Client: My target is a PepSY domain-containing protein from Alteromonadales: MRTLLFTMVLLSSFISSYSLAHSSHGHMNDNAAISVVIKSAKQMTFKDFGYAVGQLPESWKNITVADVTVFSVTGGVYIVSATNAEDKKTLYFQIADDGEVMAVSESSTFK

The starting nanobody is: EVQLVESGGGLVEAGGSLRLSCVASGLTFDDYNMAWFRQVPGQEREFVSHIRVDGDSTYYADSVKGRFTISRDNAKNAMYLQMNELKPDDTAVYYCAAISAKFLFSIRAGLYDFWGQGTQVTVSS

The two are predicted to dock like this:
Amino acid sequence: MRTLLFTMVLLSSFISSYSLAHSSHGHMNDNAAISVVIKSAKQMTFKDFGYAVGQLPESWKNITVADVTVFSVTGGVYIVSATNAEDKKTLYFQIADDGEVMAVSESSTFK
Amino acid sequence: EVQLVESGGGLVEAGGSLRLSCVASGLTFDDYNMAWFRQVPGQEREFVSHIRVDGDSTYYADSVKGRFTISRDNAKNAMYLQMNELKPDDTAVYYCAAISAKFLFSIRAGLYDFWGQGTQVTVSS
Repeated sequence: MRTLLFTMVLLSSFISSYSLAHSSHGHMNDNAAISVVIKSAKQMTFKDFGYAVGQLPESWKNITVADVTVFSVTGGVYIVSATNAEDKKTLYFQIADDGEVMAVSESSTFK
Repeated sequence: EVQLVESGGGLVEAGGSLRLSCVASGLTFDDYNMAWFRQVPGQEREFVSHIRVDGDSTYYADSVKGRFTISRDNAKNAMYLQMNELKPDDTAVYYCAAISAKFLFSIRAGLYDFWGQGTQVTVSS
């Protein structure tokens, strides 16, 4: 699976294509997972085409790699935390092996 | 006992509209984010749309974006799906589902705590 595929699925909701050059055998790596989270958090601040999607405050556009940490990897599924110090909030992103963001939660536990 | 009951399905010609309703009982509706999923026989349930407890934070699958609108009325313990510009590919059983409000959204059916029994939507060409 190409990293571009999972990014394009998420990004097609928000107009932009994202090109991430490499992934092997459907596995994410830490840097790719962090990149997905930064992009996803930023996209969640934009209004959707024709509909309001404003799921995150604008301050989430400012998170960087320093704010994002791989929390766990189990069976190819990444849980990645992103901490927004301005809002004093941490969110957890569950990312599939192909890079798809499956869920975003205020809790590190996904069942 | 928690119950989610869908209604509003039916037969409609391509290009037409339907409005689905989901009425919840036995739960504190304001503690749950709500979603619609759909299922075609022989396939897994497919995410359609999600709405948070605030009624304003929505998320849509790409295949329905711009055509479907999710809404909720917390005073009535109800969620709705307005489906416009219906296509034969929208034919499916539509399910109402509830998930802890701790999730901003989820496209994975396995994370949802409660489900309705579904309502059939059939779009003819």

Consultant: Every structure and effect discussed here is computed, and none rests on a binding measurement.

Client: Numbering each chain sequentially, binder S106 in CDR3 rests against target A103. What is the expected outcome of S106A?

Consultant: Binding is likely much improved, so this mutant becomes the working design. Alanine only grazes target M102 and A103, while binder L104 gains target M44 and binder L111 hydrogen-bonds to target K111. Binder Y59 replaces Y60 against target Y51. Removing a hydroxyl from nonpolar surroundings may let the loop settle better.

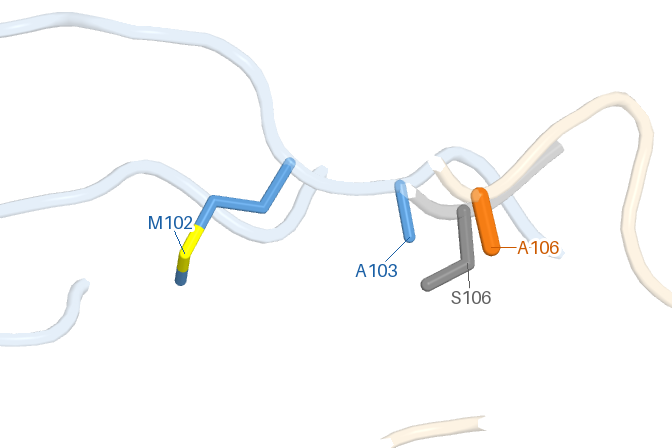
S106A beside target M102 and A103, with the old side chain gray, the new one orange and target residues blue. These views use one predicted model apiece and draw its polar contacts as dashes; only those that persist from model to model count as bonds in the text.

Client: Binder L104 touches target M44, L56, L91 and V104, with backbone hydrogen bonds to Q55 and V104. Is L104F favorable?

Consultant: No, it is predicted to be unfavorable. The ring keeps those nonpolar neighbors and reaches target E106, but the Q55 bond disappears. The site probably fits leucine's shape better.

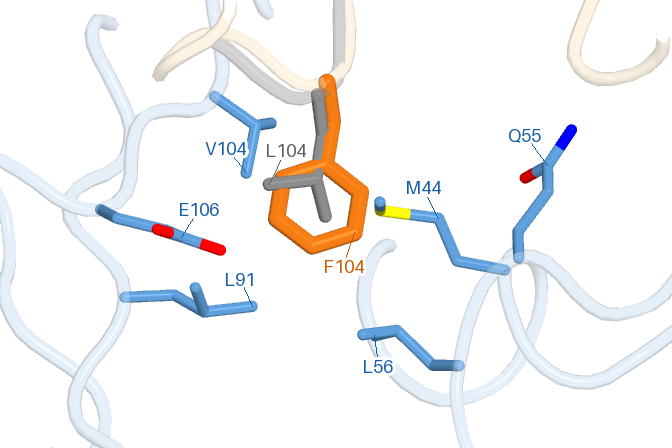
L104F among target M44, Q55, L56, L91, V104 and E106.

Client: Binder G110 just brushes target K111. Is binding preserved with G110V?

Consultant: Yes, essentially preserved in the prediction. Valine finds no lasting partner on the target, so it seems to add little, and glycine stays.

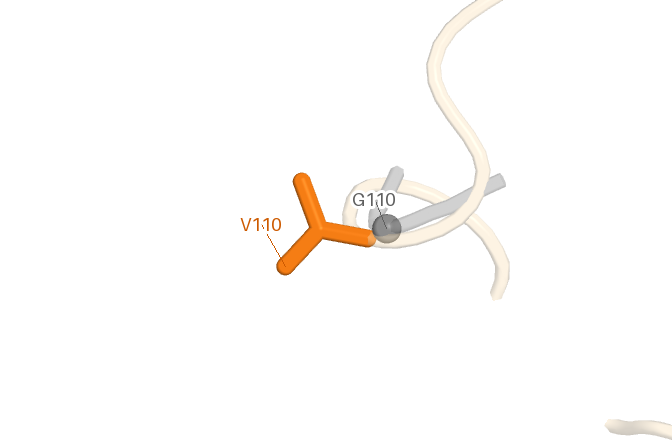
G110V, with no target residue near enough to draw.

Client: Binder F103 lies against target A103, S105 and F110. Does F103W weaken binding?

Consultant: Yes, severely, according to the modelling. The mutant has no reliable placement, so there are no new contacts to interpret. The larger ring may not fit.

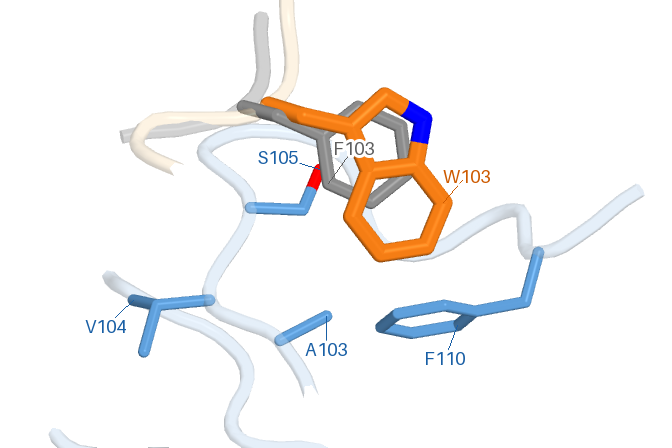
F103W near target A103, V104, S105 and F110.

Client: Back at binder L104, among target M44, L56, L91 and V104, can I order L104R without losing binding?

Consultant: No, binding likely drops sharply, and no convincing complex emerges. Burying a charge among these hydrophobic side chains is presumably costly.

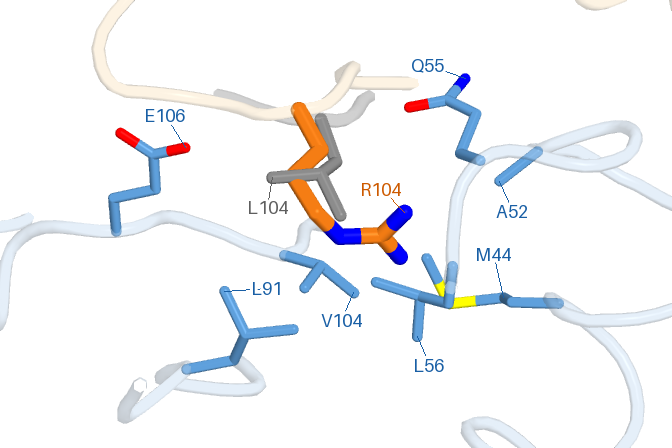
L104R laid onto the earlier design's pose, near target M44, L56, L91 and V104.

Client: Binder F105 contacts target M44, Y51, A52, V101, A103 and V104. What should I expect from F105W?

Consultant: Likely improved binding, and the working design takes this change. Tryptophan gives up target Y51 and A52 but keeps the rest, including the backbone bond to V104. Binder R52 gains a salt bridge to target E106, and binder L104 trades target L56 for E106. The broader ring may seat the whole interface better.

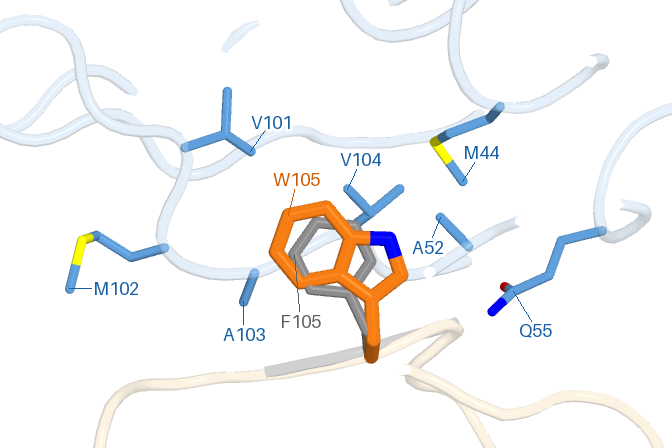
F105W with target M44, A52, V101, A103 and V104.

Client: Binder K102 touches target S107 and pairs backbones with target E106. Would K102E help?

Consultant: No, the prediction is unfavorable. Both contacts survive, though binder L111 loses its packing against target K111. A negative charge near target E106 could explain the decline.

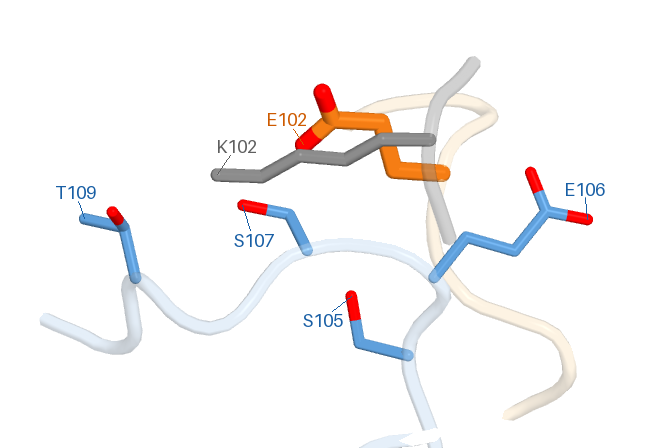
K102E alongside target S105, E106, S107 and T109.

Client: Does binding survive F103L, at the binder ring that meets target A103, S105 and F110?

Consultant: No, predicted binding is greatly reduced, and the binder's position becomes uncertain. With larger and smaller replacements both doing poorly, phenylalanine's size and flat shape appear to matter together.

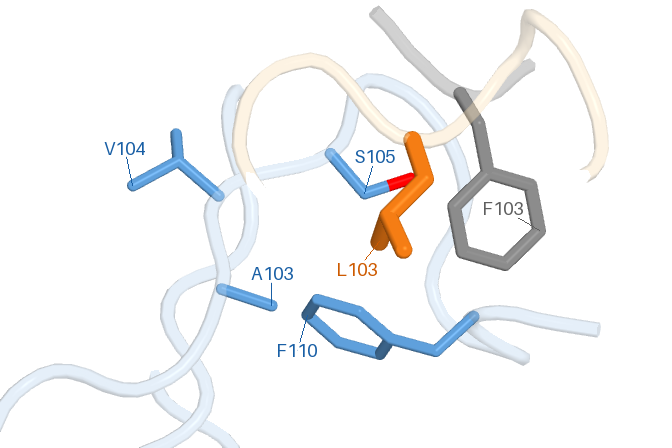
F103L near target A103, V104, S105 and F110.

Client: Binder I107 sits against target E100 and M102, bonding to the M102 backbone. Does I107W weaken binding?

Consultant: Yes, a large loss is predicted, with no trustworthy pose. A bulky ring might disturb the close backbone pairing here.

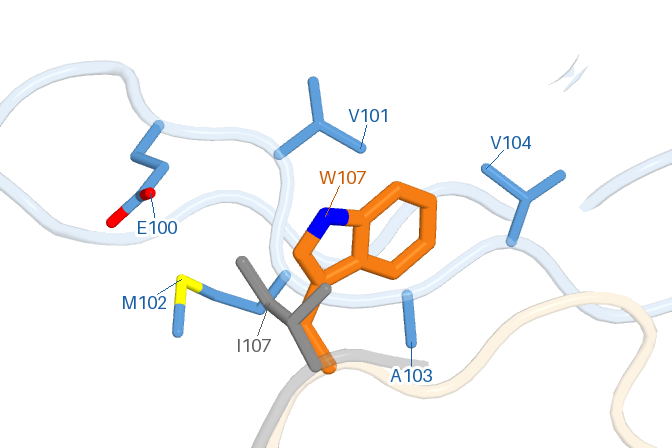
I107W laid onto the earlier design's pose, along target E100 to V104.

Client: Binder G110 has only that faint contact with target K111. Is G110Q safe to order?

Consultant: Yes, binding is expected to hold steady. A backbone hydrogen bond to target K111 appears without evident benefit, so glycine remains. This position seems tolerant.

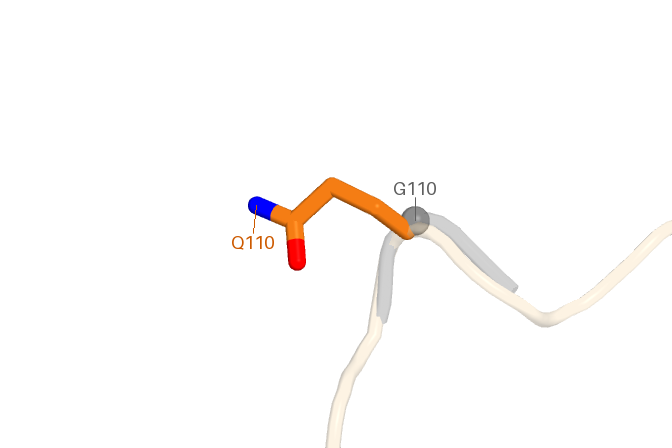
G110Q, with no target residue within drawing range.

Client: Binder R108 leans on target M102. How does R108N compare with the working design?

Consultant: Binding is likely improved, and this change carries forward. Asparagine keeps that contact, hydrogen-bonds to target Q94 and adds a backbone bond with M102. The shorter, neutral side chain plausibly helps extend CDR3's pairing with the target strand.

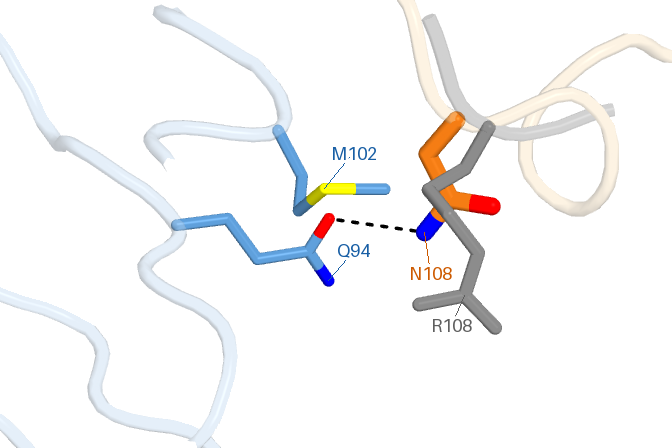
R108N next to target Q94 and M102.

Client: Binder R52, in CDR2, forms the salt bridge with target E106. Is R52K a favorable change?

Consultant: No, it is computed to be unfavorable. Lysine hardly reaches target E106, and the binder shifts. Positive charge alone seems insufficient without arginine's reach and broad hydrogen-bonding tip.

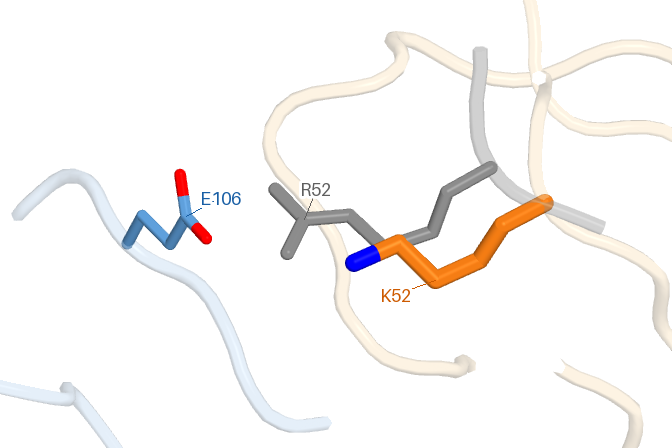
R52K and target E106.

Client: Is binding preserved with I107M, where the binder's isoleucine meets target E100 and M102?

Consultant: No, it is reduced in the prediction. Methionine retains those contacts, but binder W105 exchanges target M44 for M102, and binder A106 loses its packing with target A103. Isoleucine's branched, stiffer side chain may hold the neighboring residues in place.

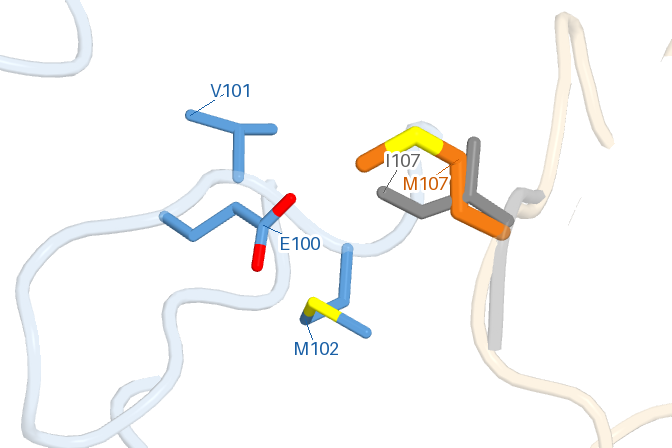
I107M beside target E100, V101 and M102.

Client: Does R52Y, at the binder's salt bridge to target E106, weaken binding?

Consultant: Yes, the modelled loss is large. Tyrosine merely skims target Y51 and the binder moves, breaking a salt bridge between its K65 and target D48 and parting its W105 from target M44. As with lysine, losing the E106 bridge seems to unsettle the pose.

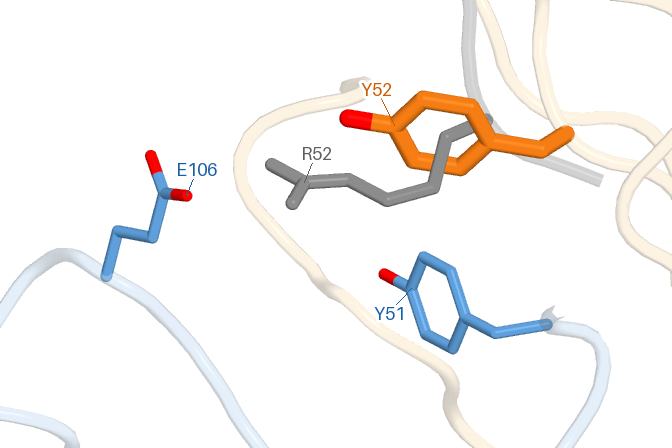
R52Y with target Y51 and E106.

Client: Binder Y112 makes only glancing contact with target K111. Can I order Y112F without worry?

Consultant: No, binding likely falls steeply. Phenylalanine has no stable target contact, and the pose changes. Binder Y59 gains target Y51, but binder K65 and W105 lose target D48 and M44, respectively. The old contact cannot explain so large an effect; perhaps the hydroxyl supports CDR3's shape.

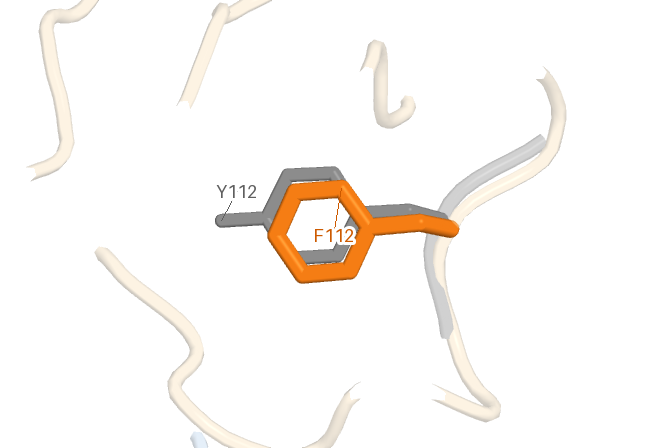
Y112F, with no target residue close enough to show.

Client: Binder L111 nestles against target F110 and K111. What is the outlook for L111E?

Consultant: Binding is likely badly impaired, and no dependable arrangement is found. Despite the nearby target lysine, a carboxylate is probably a poor substitute for leucine against the F110 ring.

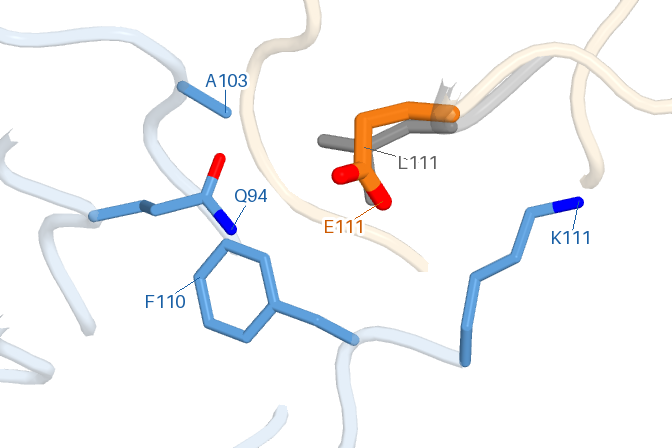
L111E laid onto the earlier design's pose, near target Q94, A103, F110 and K111.

Client: Is I107H favorable, at the binder position touching target E100 and M102?

Consultant: No, it is predicted to be strongly unfavorable. Histidine keeps the backbone bond but loses the side-chain packing. Binder W105 picks up target M102, while the bridge from binder K65 to target D48 goes. All three replacements suggest that this site prefers a compact, branched hydrophobe.

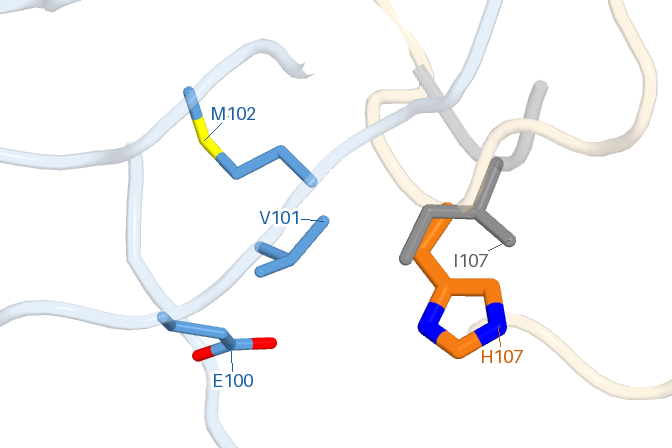
I107H beside target E100, V101 and M102.

Client: Which design comes out best overall?

Consultant: The one combining S106A, F105W and R108N. It is predicted to bind far better than the start, with a confidently modelled interface: EVQLVESGGGLVEAGGSLRLSCVASGLTFDDYNMAWFRQVPGQEREFVSHIRVDGDSTYYADSVKGRFTISRDNAKNAMYLQMNELKPDDTAVYYCAAISAKFLWAINAGLYDFWGQGTQVTVSS

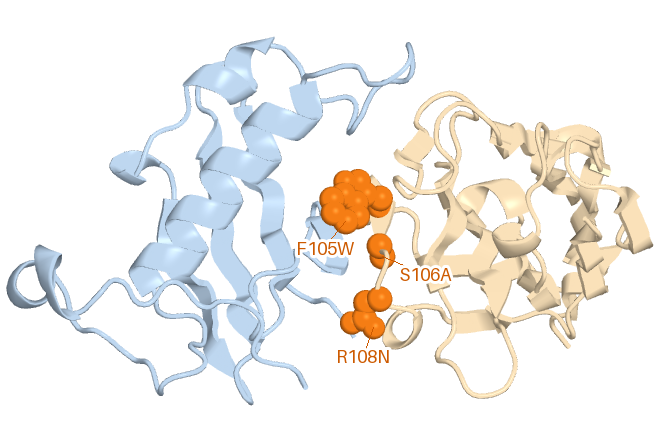
The final complex, with the target pale blue, the binder pale orange and side chains that differ from the start as orange spheres.

Client: What does this target want from a binder?

Consultant: The predictions favor a CDR3 that pairs like a strand with the target backbone at M102, V104 and E106, held by closely fitted hydrophobic side chains. On the binder, that means phenylalanine at 103 and leucine at 111 against target F110, leucine at 104 against target L91 and V104, tryptophan at 105 toward target M44, a small alanine at 106, and isoleucine at 107 against target M102.

Around that core, they favor binder N108 bonding to target Q94, binder R52 bridging to target E106, and keeping binder K102 and Y112. Binder position 110 accepts valine or glutamine without gain.

They argue against charge at binder 104 or 111, an acid at 102, resizing 103, and rings at 104 or 107. Even conservative changes such as R52K, I107M and Y112F are expected to cost binding.